# Fitting a minibinder to a Bosea head-to-tail stopper

This site poses the problem of covering an oily surface bordered by polar groups. A largely hydrophobic target helix lies beside strands that mix greasy side chains with hydrogen-bonding partners, and a binder has to suit both. The target is the head-to-tail stopper from an unclassified Bosea, possibly just one domain of it.

Target sequence: MSAFDDLDAMALDVAVGVFGDPCTIYPMKPGPAGRNGPTVEDESRDPLDDVPVIRSRWSERLQIGGQGMPTPTGAHKQGVAGQRHVASVKIVDLPWRPRQGDELAYNDDPGVRFRISEPMPDGLAGLHLGLTRIS

Starting binder, 67 residues: QMLLYILDVMKEKMSDSPEAQQKYREGMQRIENAPAKSAEELAKVLLKVIQELAEFYKKYKAAEANQ

The two are predicted to dock like this:
Amino acid sequence: MSAFDDLDAMALDVAVGVFGDPCTIYPMKPGPAGRNGPTVEDESRDPLDDVPVIRSRWSERLQIGGQGMPTPTGAHKQGVAGQRHVASVKIVDLPWRPRQGDELAYNDDPGVRFRISEPMPDGLAGLHLGLTRIS
Amino acid sequence: QMLLYILDVMKEKMSDSPEAQQKYREGMQRIENAPAKSAEELAKVLLKVIQELAEFYKKYKAAEANQ
Repeated sequence: MSAFDDLDAMALDVAVGVFGDPCTIYPMKPGPAGRNGPTVEDESRDPLDDVPVIRSRWSERLQIGGQGMPTPTGAHKQGVAGQRHVASVKIVDLPWRPRQGDELAYNDDPGVRFRISEPMPDGLAGLHLGLTRIS
Repeated sequence: QMLLYILDVMKEKMSDSPEAQQKYREGMQRIENAPAKSAEELAKVLLKVIQELAEFYKKYKAAEANQ
């Protein structure tokens, strides 16, 4: 563990404490029609309730390197179709790691559902969840 | 990389009022003026600014909610 991992953890904890919004994360798995069909609930994992995450907007810079560093700037602020959302979470707040295909809904807007398109670890402290709106 | 991401998030989240924007700008100026001689020293300055901006914003939102 590097000295930067400790600083990262402290910064993320502070930021989530101030800017965090509660969400629910739903574990999903391929349905009976396989990977090409709709997903279904994964009964081997319990849904995660009241997970505090930072809501931010996807940036084209997120694809630079393996660090997955999203920013809320760039072309996505211009209303490009298929807006990209990111949820950033402390790993310590996760009893299990969300996977591609799992789903997320913010508690203040449960009618809007997102699919987790890409979980992007950031050091040992944080996980950035790339989101695609599906409802 | 986490520290820079958090500062970018704070820029967006604190952009909703002139008071918050000014506090963010003051924090960034402290980073620019810091006599950091290494990446580790710079990271500690970034963390300190993040902590101070978060504390300010927490108090700012509490005061707003009590209006």

All structures and outcomes here are computed, and none has been confirmed by experiment.

The binder meets the target with its first and third helices. Each trial makes substitutions in the binder and is compared with the baseline, the best design so far.

## 1. What happens with arginine in place of Met2, valine in place of Ala43 and isoleucine in place of Gln51?

First-helix Met2 rests on target Asp8, Leu12 and Asp122. In the third helix, Ala43 meets target Phe4 and Gln51 grazes target Met10 and Val14. The variant is predicted to bind far worse. No reliable complex emerges, leaving the cause open.

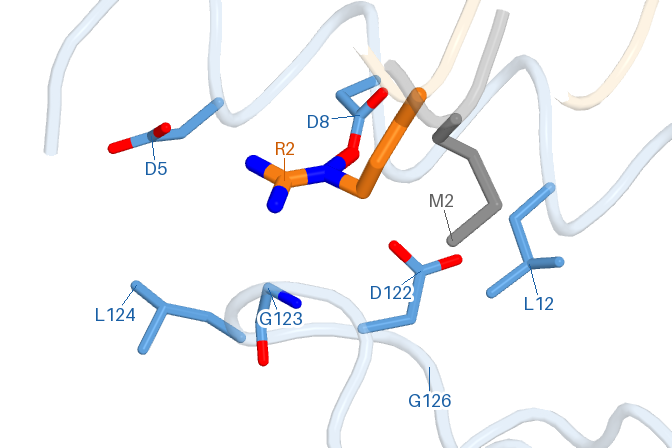
Arginine in place of Met2 near target Asp8, Leu12 and Asp122, with the old side chain gray, the new orange and target residues blue. The close-ups each come from a single predicted structure, whose polar contacts are dashed; some don't hold up in repeat predictions, and the text doesn't count them.

## 2. How does isoleucine in place of Leu3 fare alongside leucine in place of Ile6?

Both sit in the first helix, where Leu3 skims target Leu7, Asp8 and Ala11, and Ile6 covers target Ala11, Leu12 and Ala15. Predicted binding is worse. Leu6 keeps those partners and Ile3 settles on target Leu7, but third-helix contacts shift toward target Phe4 and Val18 and away from Leu7 and Ala11. Altered branching may disturb how the helices sit.

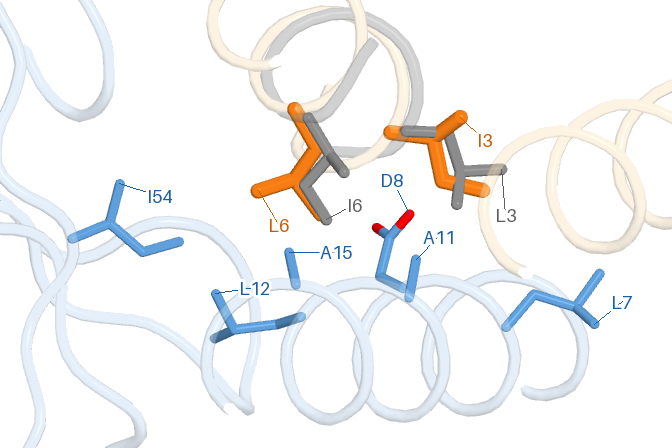
Leucine in place of Ile6 and isoleucine in place of Leu3, beside target Leu7, Ala11, Leu12 and Ala15.

## 3. What about valine in place of both Ala43 and Ala54, with leucine in place of Tyr57?

Along the third helix, Ala43 touches target Phe4, Ala54 brushes target Val14 and Val18, and Tyr57 lies on target Val18 and Phe19. Far worse binding is predicted, with no dependable placement. Val43 recurs from trial 1, suggesting crowding there without isolating it.

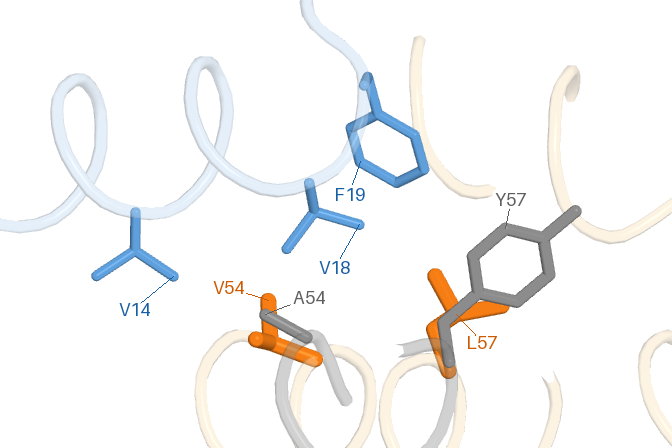
Leucine in place of Tyr57 and valine in place of Ala54, near target Val14, Val18 and Phe19.

## 4. What follows from valine in place of Glu12 and arginine in place of Ala39?

First-helix Glu12 hardly reaches target Arg57, and third-helix Ala39 hardly reaches target Phe4. This pair is predicted to bind better and becomes the baseline. Arg39 now leans on Phe4, while Val12 has no lasting target contact. Arginine's long chain may help cover the ring, though either substitution could be responsible.

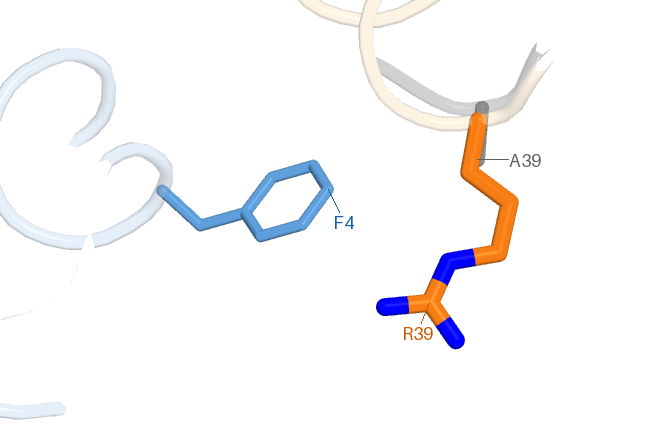
Arginine in place of Ala39, beside target Phe4.

## 5. What comes of phenylalanine in place of Tyr5, proline in place of Glu19 and leucine in place of Lys58?

First-helix Tyr5 hydrogen-bonds to target Ser56 and Ser88 and nestles against target Trp58, Ser88 and His128. Second-helix Glu19 and third-helix Lys58 lack steady target partners. Predicted binding is about the same, so the baseline stays. Phe5 keeps the packing without the hydrogen bonds, Leu58 reaches target Val18, and binder Lys13 loses its bond to the target backbone. Gains and losses may cancel.

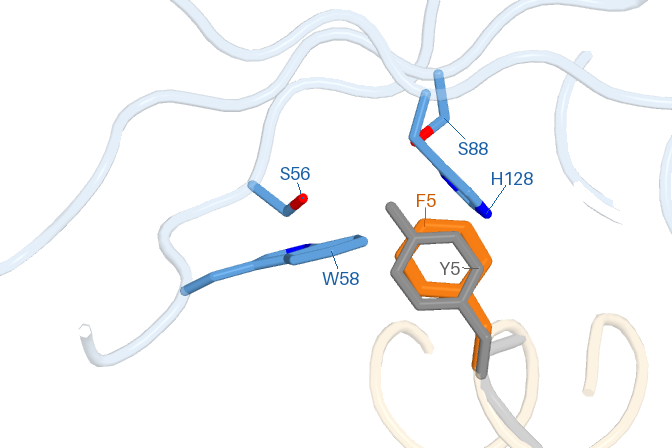
Phenylalanine in place of Tyr5, among target Ser56, Trp58, Ser88 and His128.

## 6. How does the binder respond to asparagine in place of Met2 and phenylalanine in place of Ala43?

Met2 contacts target Asp8, Leu12, Asp122 and His128, while Ala43 faces target Phe4. The design is predicted to bind far worse, and its position becomes uncertain. A ring at 43 may be too bulky, though asparagine's share is unknown.

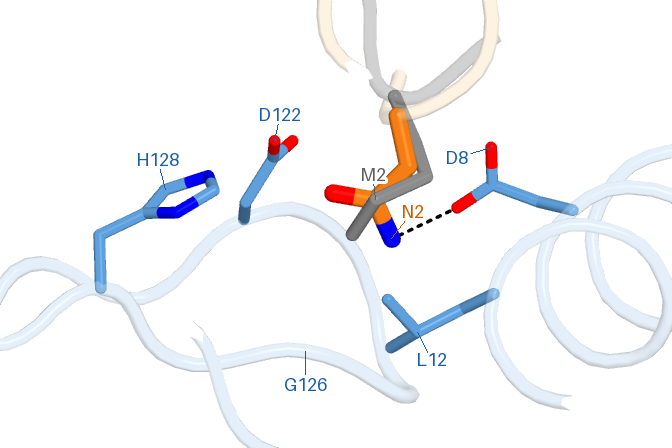
Asparagine in place of Met2, near target Asp8, Leu12 and Asp122.

## 7. What about phenylalanine in place of Tyr5, arginine in place of Lys13 and leucine in place of Ala20?

Tyr5 bonds to the two target serines. First-helix Lys13 lies on target Phe19 and hydrogen-bonds to the backbone of target Arg55, while second-helix Ala20 has no regular target contact. The prediction is better binding, and all three substitutions join the baseline.

Phe5 retains the ring packing, Arg13 preserves both of lysine's interactions, and Leu20 stays off the target. Binder Val9, Lys44 and Lys58 gain target Phe19, Leu7 and Val18 respectively, while binder Ile50 loses target Ala11. Broader packing may explain the gain, and tyrosine's hydroxyl appears dispensable.

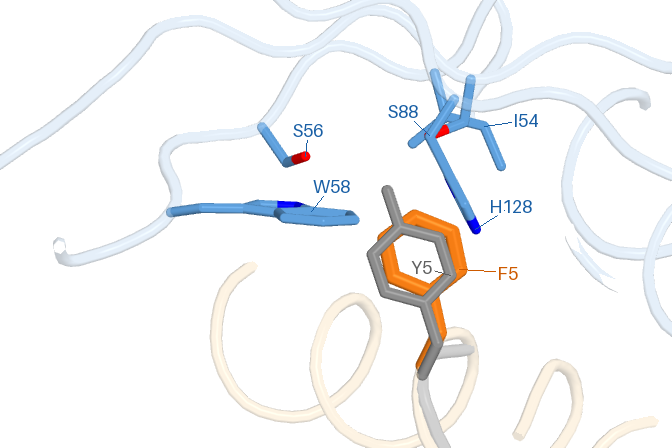
Phenylalanine in place of Tyr5, beside target Ile54, Trp58, Ser88 and His128.

## 8. What changes with serine in place of Gln1 and glycine in place of Ala43?

Terminal Gln1 grazes target Asp122, and Ala43 rests on target Phe4. Essentially unchanged binding is predicted, and neither substitution is kept. Ser1 behaves like glutamine and Gly43 gives up Phe4, while binder Met2 gains target Gly126 and His128. Shrinking position 43 seems tolerable here.

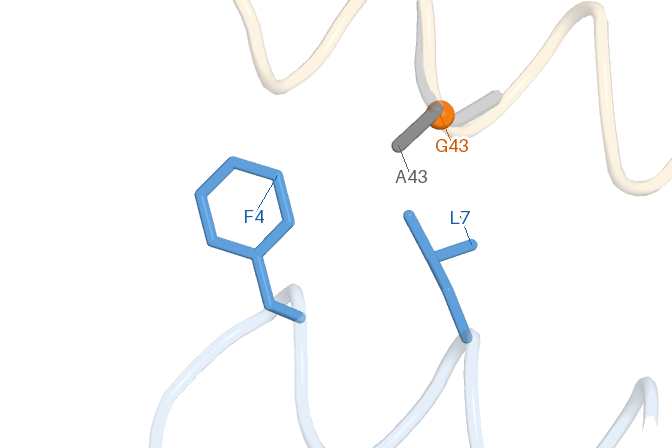
Glycine in place of Ala43, near target Phe4 and Leu7.

## 9. Where do threonine in place of Ile6, glycine in place of Ala43 and tryptophan in place of Ala54 lead?

Ile6 covers target Ala11, Leu12 and Ala15, Ala43 meets target Phe4, and Ala54 skims target Val14 and Val18. They are predicted to make binding far worse, with no trustworthy arrangement. A buried hydroxyl at 6 or an oversized ring at 54 could be responsible.

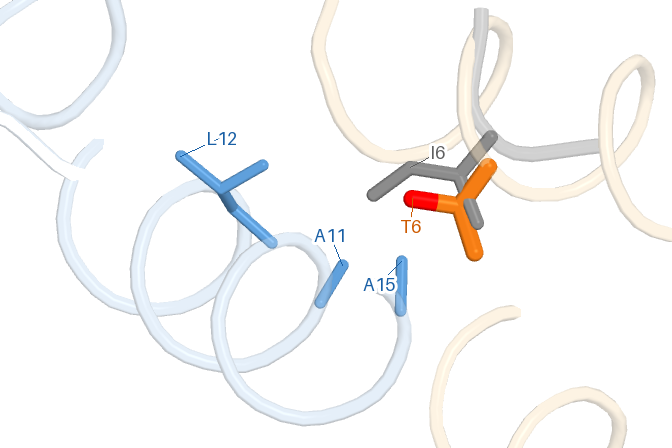
Threonine in place of Ile6, near target Ala11, Leu12 and Ala15.

## 10. What about phenylalanine in place of Met2, threonine in place of Phe5 and methionine in place of Ile50?

Met2 lies against target Asp8, Leu12 and Asp122, and Phe5 against target Trp58, Ser88 and His128. Third-helix Ile50 brushes target Ala11 and Val14. This combination is predicted to bind far worse and cannot be placed reliably. Losing the ring at 5 is one plausible cause.

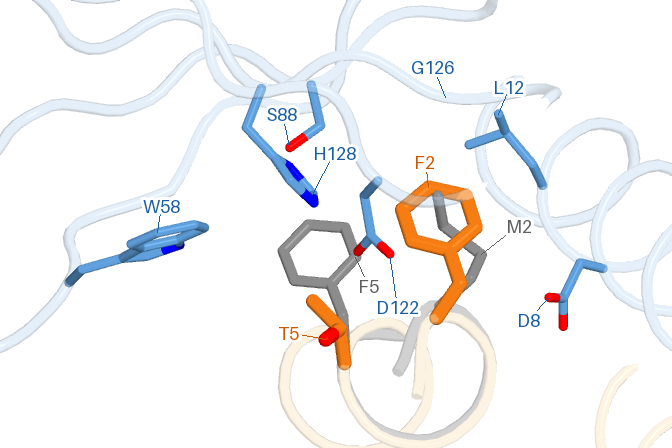
Phenylalanine in place of Met2 and threonine in place of Phe5, near target Leu12, Trp58 and His128.

## 11. How does asparagine in place of Met2 pair with alanine in place of Ile6?

These first-helix residues share target Leu12, with Met2 also touching the target aspartates and Ile6 the target alanines. Predicted binding holds about level, and the baseline stands. Ala6 retains only target Ala11, but Asn2 hydrogen-bonds to target Asp8 and the backbone of target Asp122. Polar bonds may offset lost packing, and asparagine's acceptance here points toward Phe43 as the trouble in trial 6.

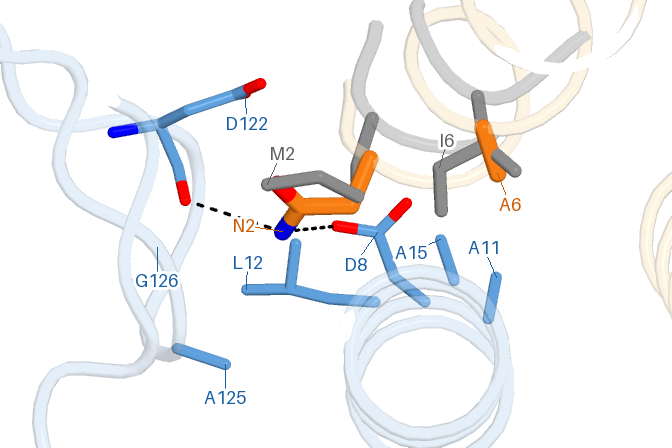
Asparagine in place of Met2 and alanine in place of Ile6, beside target Asp8, Ala11 and Asp122.

## 12. What results from asparagine in place of Leu4 and arginine in place of Lys44?

First-helix Leu4 has no steady target partner, and third-helix Lys44 leans on target Leu7. The variant is predicted to bind about equally well and is not adopted. Asn4 stays clear of the target, and Arg44 keeps Leu7, probably because both basic side chains have a hydrocarbon stem.

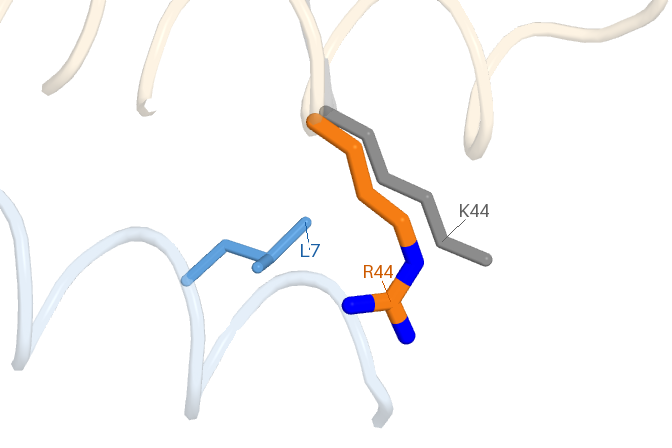
Arginine in place of Lys44, beside target Leu7.

## 13. What happens with isoleucine in place of Arg13, alanine in place of Leu47 and valine in place of Lys58?

Arg13 holds target Phe19 and the Arg55 backbone, third-helix Leu47 spans target Leu7, Met10 and Ala11, and Lys58 meets target Val18. Binding is predicted to be far worse. Val58 keeps its partner, but Ile13 cannot make the hydrogen bond and Ala47 reaches only Leu7. Either loss could matter.

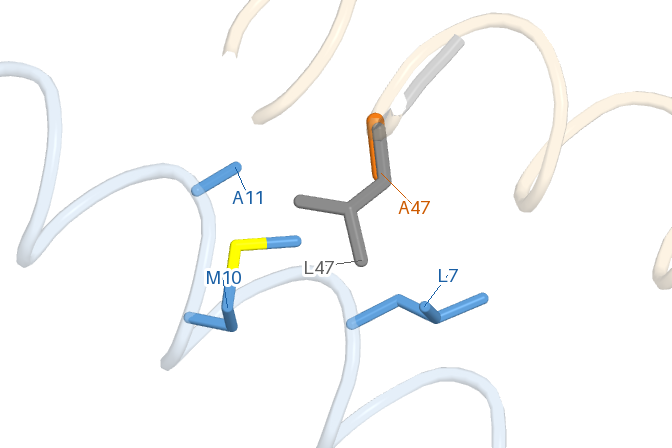
Alanine in place of Leu47, near target Leu7, Met10 and Ala11.

## 14. How do tryptophan in place of Phe5 and proline in place of Ala54 fare?

Phe5 sits against target Trp58, Ser88 and His128, while Ala54 grazes target Val14 and Val18. The pair is predicted to bind far worse. Trp5 trades target Trp58 for Ile54, and Pro54 presses on both valines and target Phe19, yet the three contacts gained in trial 7 vanish. Proline may distort the helix, or the larger ring may displace the binder.

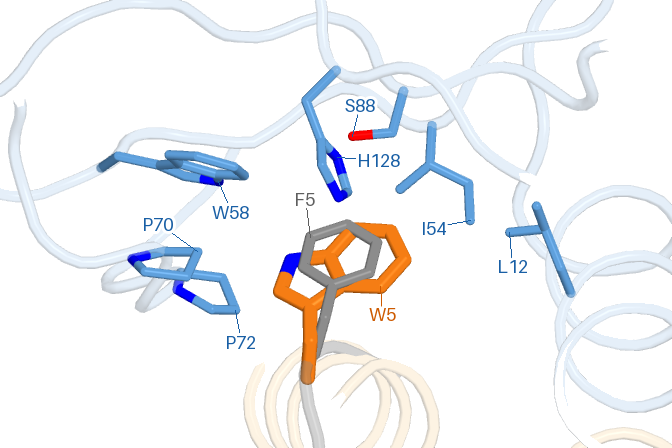
Tryptophan in place of Phe5, among target Ile54, Trp58, Ser88 and His128.

## 15. What about threonine in place of Leu3, leucine in place of Arg13 and tryptophan in place of Tyr57?

Leu3 skims the target helix, Arg13 engages target Phe19 and Arg55, and Tyr57 covers target Val18 and Phe19. Predicted binding is far worse. Thr3 remains marginal and Trp57 keeps its partners, but Leu13 lacks the backbone bond and binder Val9 loses Phe19. The echo of trial 13 suggests that bond matters.

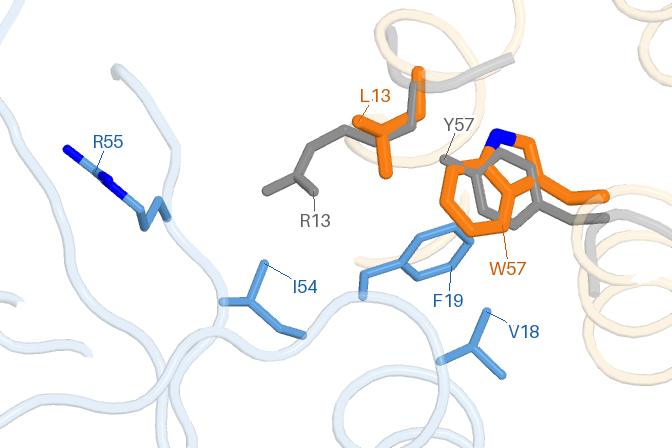
Tryptophan in place of Tyr57 and leucine in place of Arg13, near target Val18, Phe19 and Arg55.

## 16. What does valine do in place of both Arg39 and Lys44?

In the current baseline, Arg39 only brushes target Phe4, while Lys44 rests on target Leu7. Little change in binding is predicted, so the baseline remains. Val39 settles on Phe4 as Val44 recedes from Leu7. Neither positive charge seems essential.

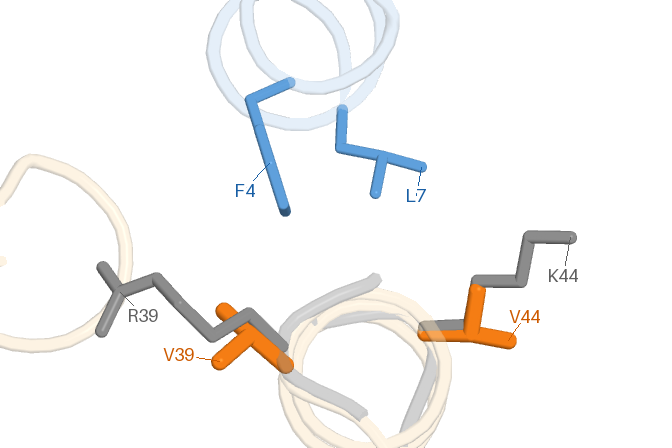
Valine in place of Arg39 and Lys44, near target Phe4 and Leu7.

## 17. What follows from glycine in place of both Lys11 and Ala43, with methionine in place of Pro35?

First-helix Lys11 and loop residue Pro35 have no lasting target contacts, while Ala43 touches target Phe4. The design is predicted to bind far worse. Gly43 only skims Phe4, binder Lys44 loses target Leu7, and binder Ile50 regains target Ala11. These small shifts explain little, but adding helical glycines and removing a proline may loosen the fold.

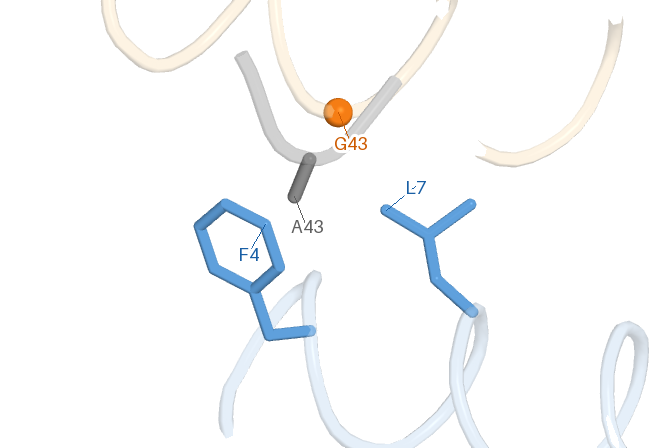
Glycine in place of Ala43, beside target Phe4 and Leu7.

## What does this target want from a binder?

The best design comes from trial 7 and is predicted to bind far better than the start, with a confidently modelled interface. Its substitutions are Phe5, Val12, Arg13, Leu20 and Arg39.

Final binder: QMLLFILDVMKVRMSDSPELQQKYREGMQRIENAPAKSREELAKVLLKVIQELAEFYKKYKAAEANQ

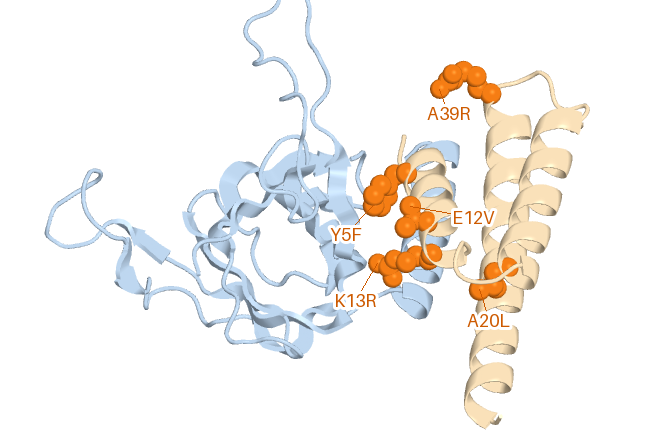
The final complex, with the target pale blue, the binder pale orange and side chains that differ from the start as orange spheres.

On the binder's first helix, the predictions favor a phenylalanine-sized ring at 5 against target Trp58 and His128, and a long hydrogen-bond donor at 13 for the target Arg55 backbone. Hydrophobic Met2, Ile6, Val9 and Met10 cover the target helix from Leu12 to Phe19, although asparagine at 2 with alanine at 6 does about as well.

On the third helix, they favor a small residue at 43 beside target Phe4, leucine at 47 across target Leu7, Met10 and Ala11, and tyrosine at 57 over target Val18 and Phe19. Binder positions 39 and 44 are more permissive.

The predictions argue against enlarging the binder's alanines at 43 and 54, putting a purely hydrophobic residue at 13, or loosening its fold. Since every trial combines substitutions, these single-position preferences remain inferences.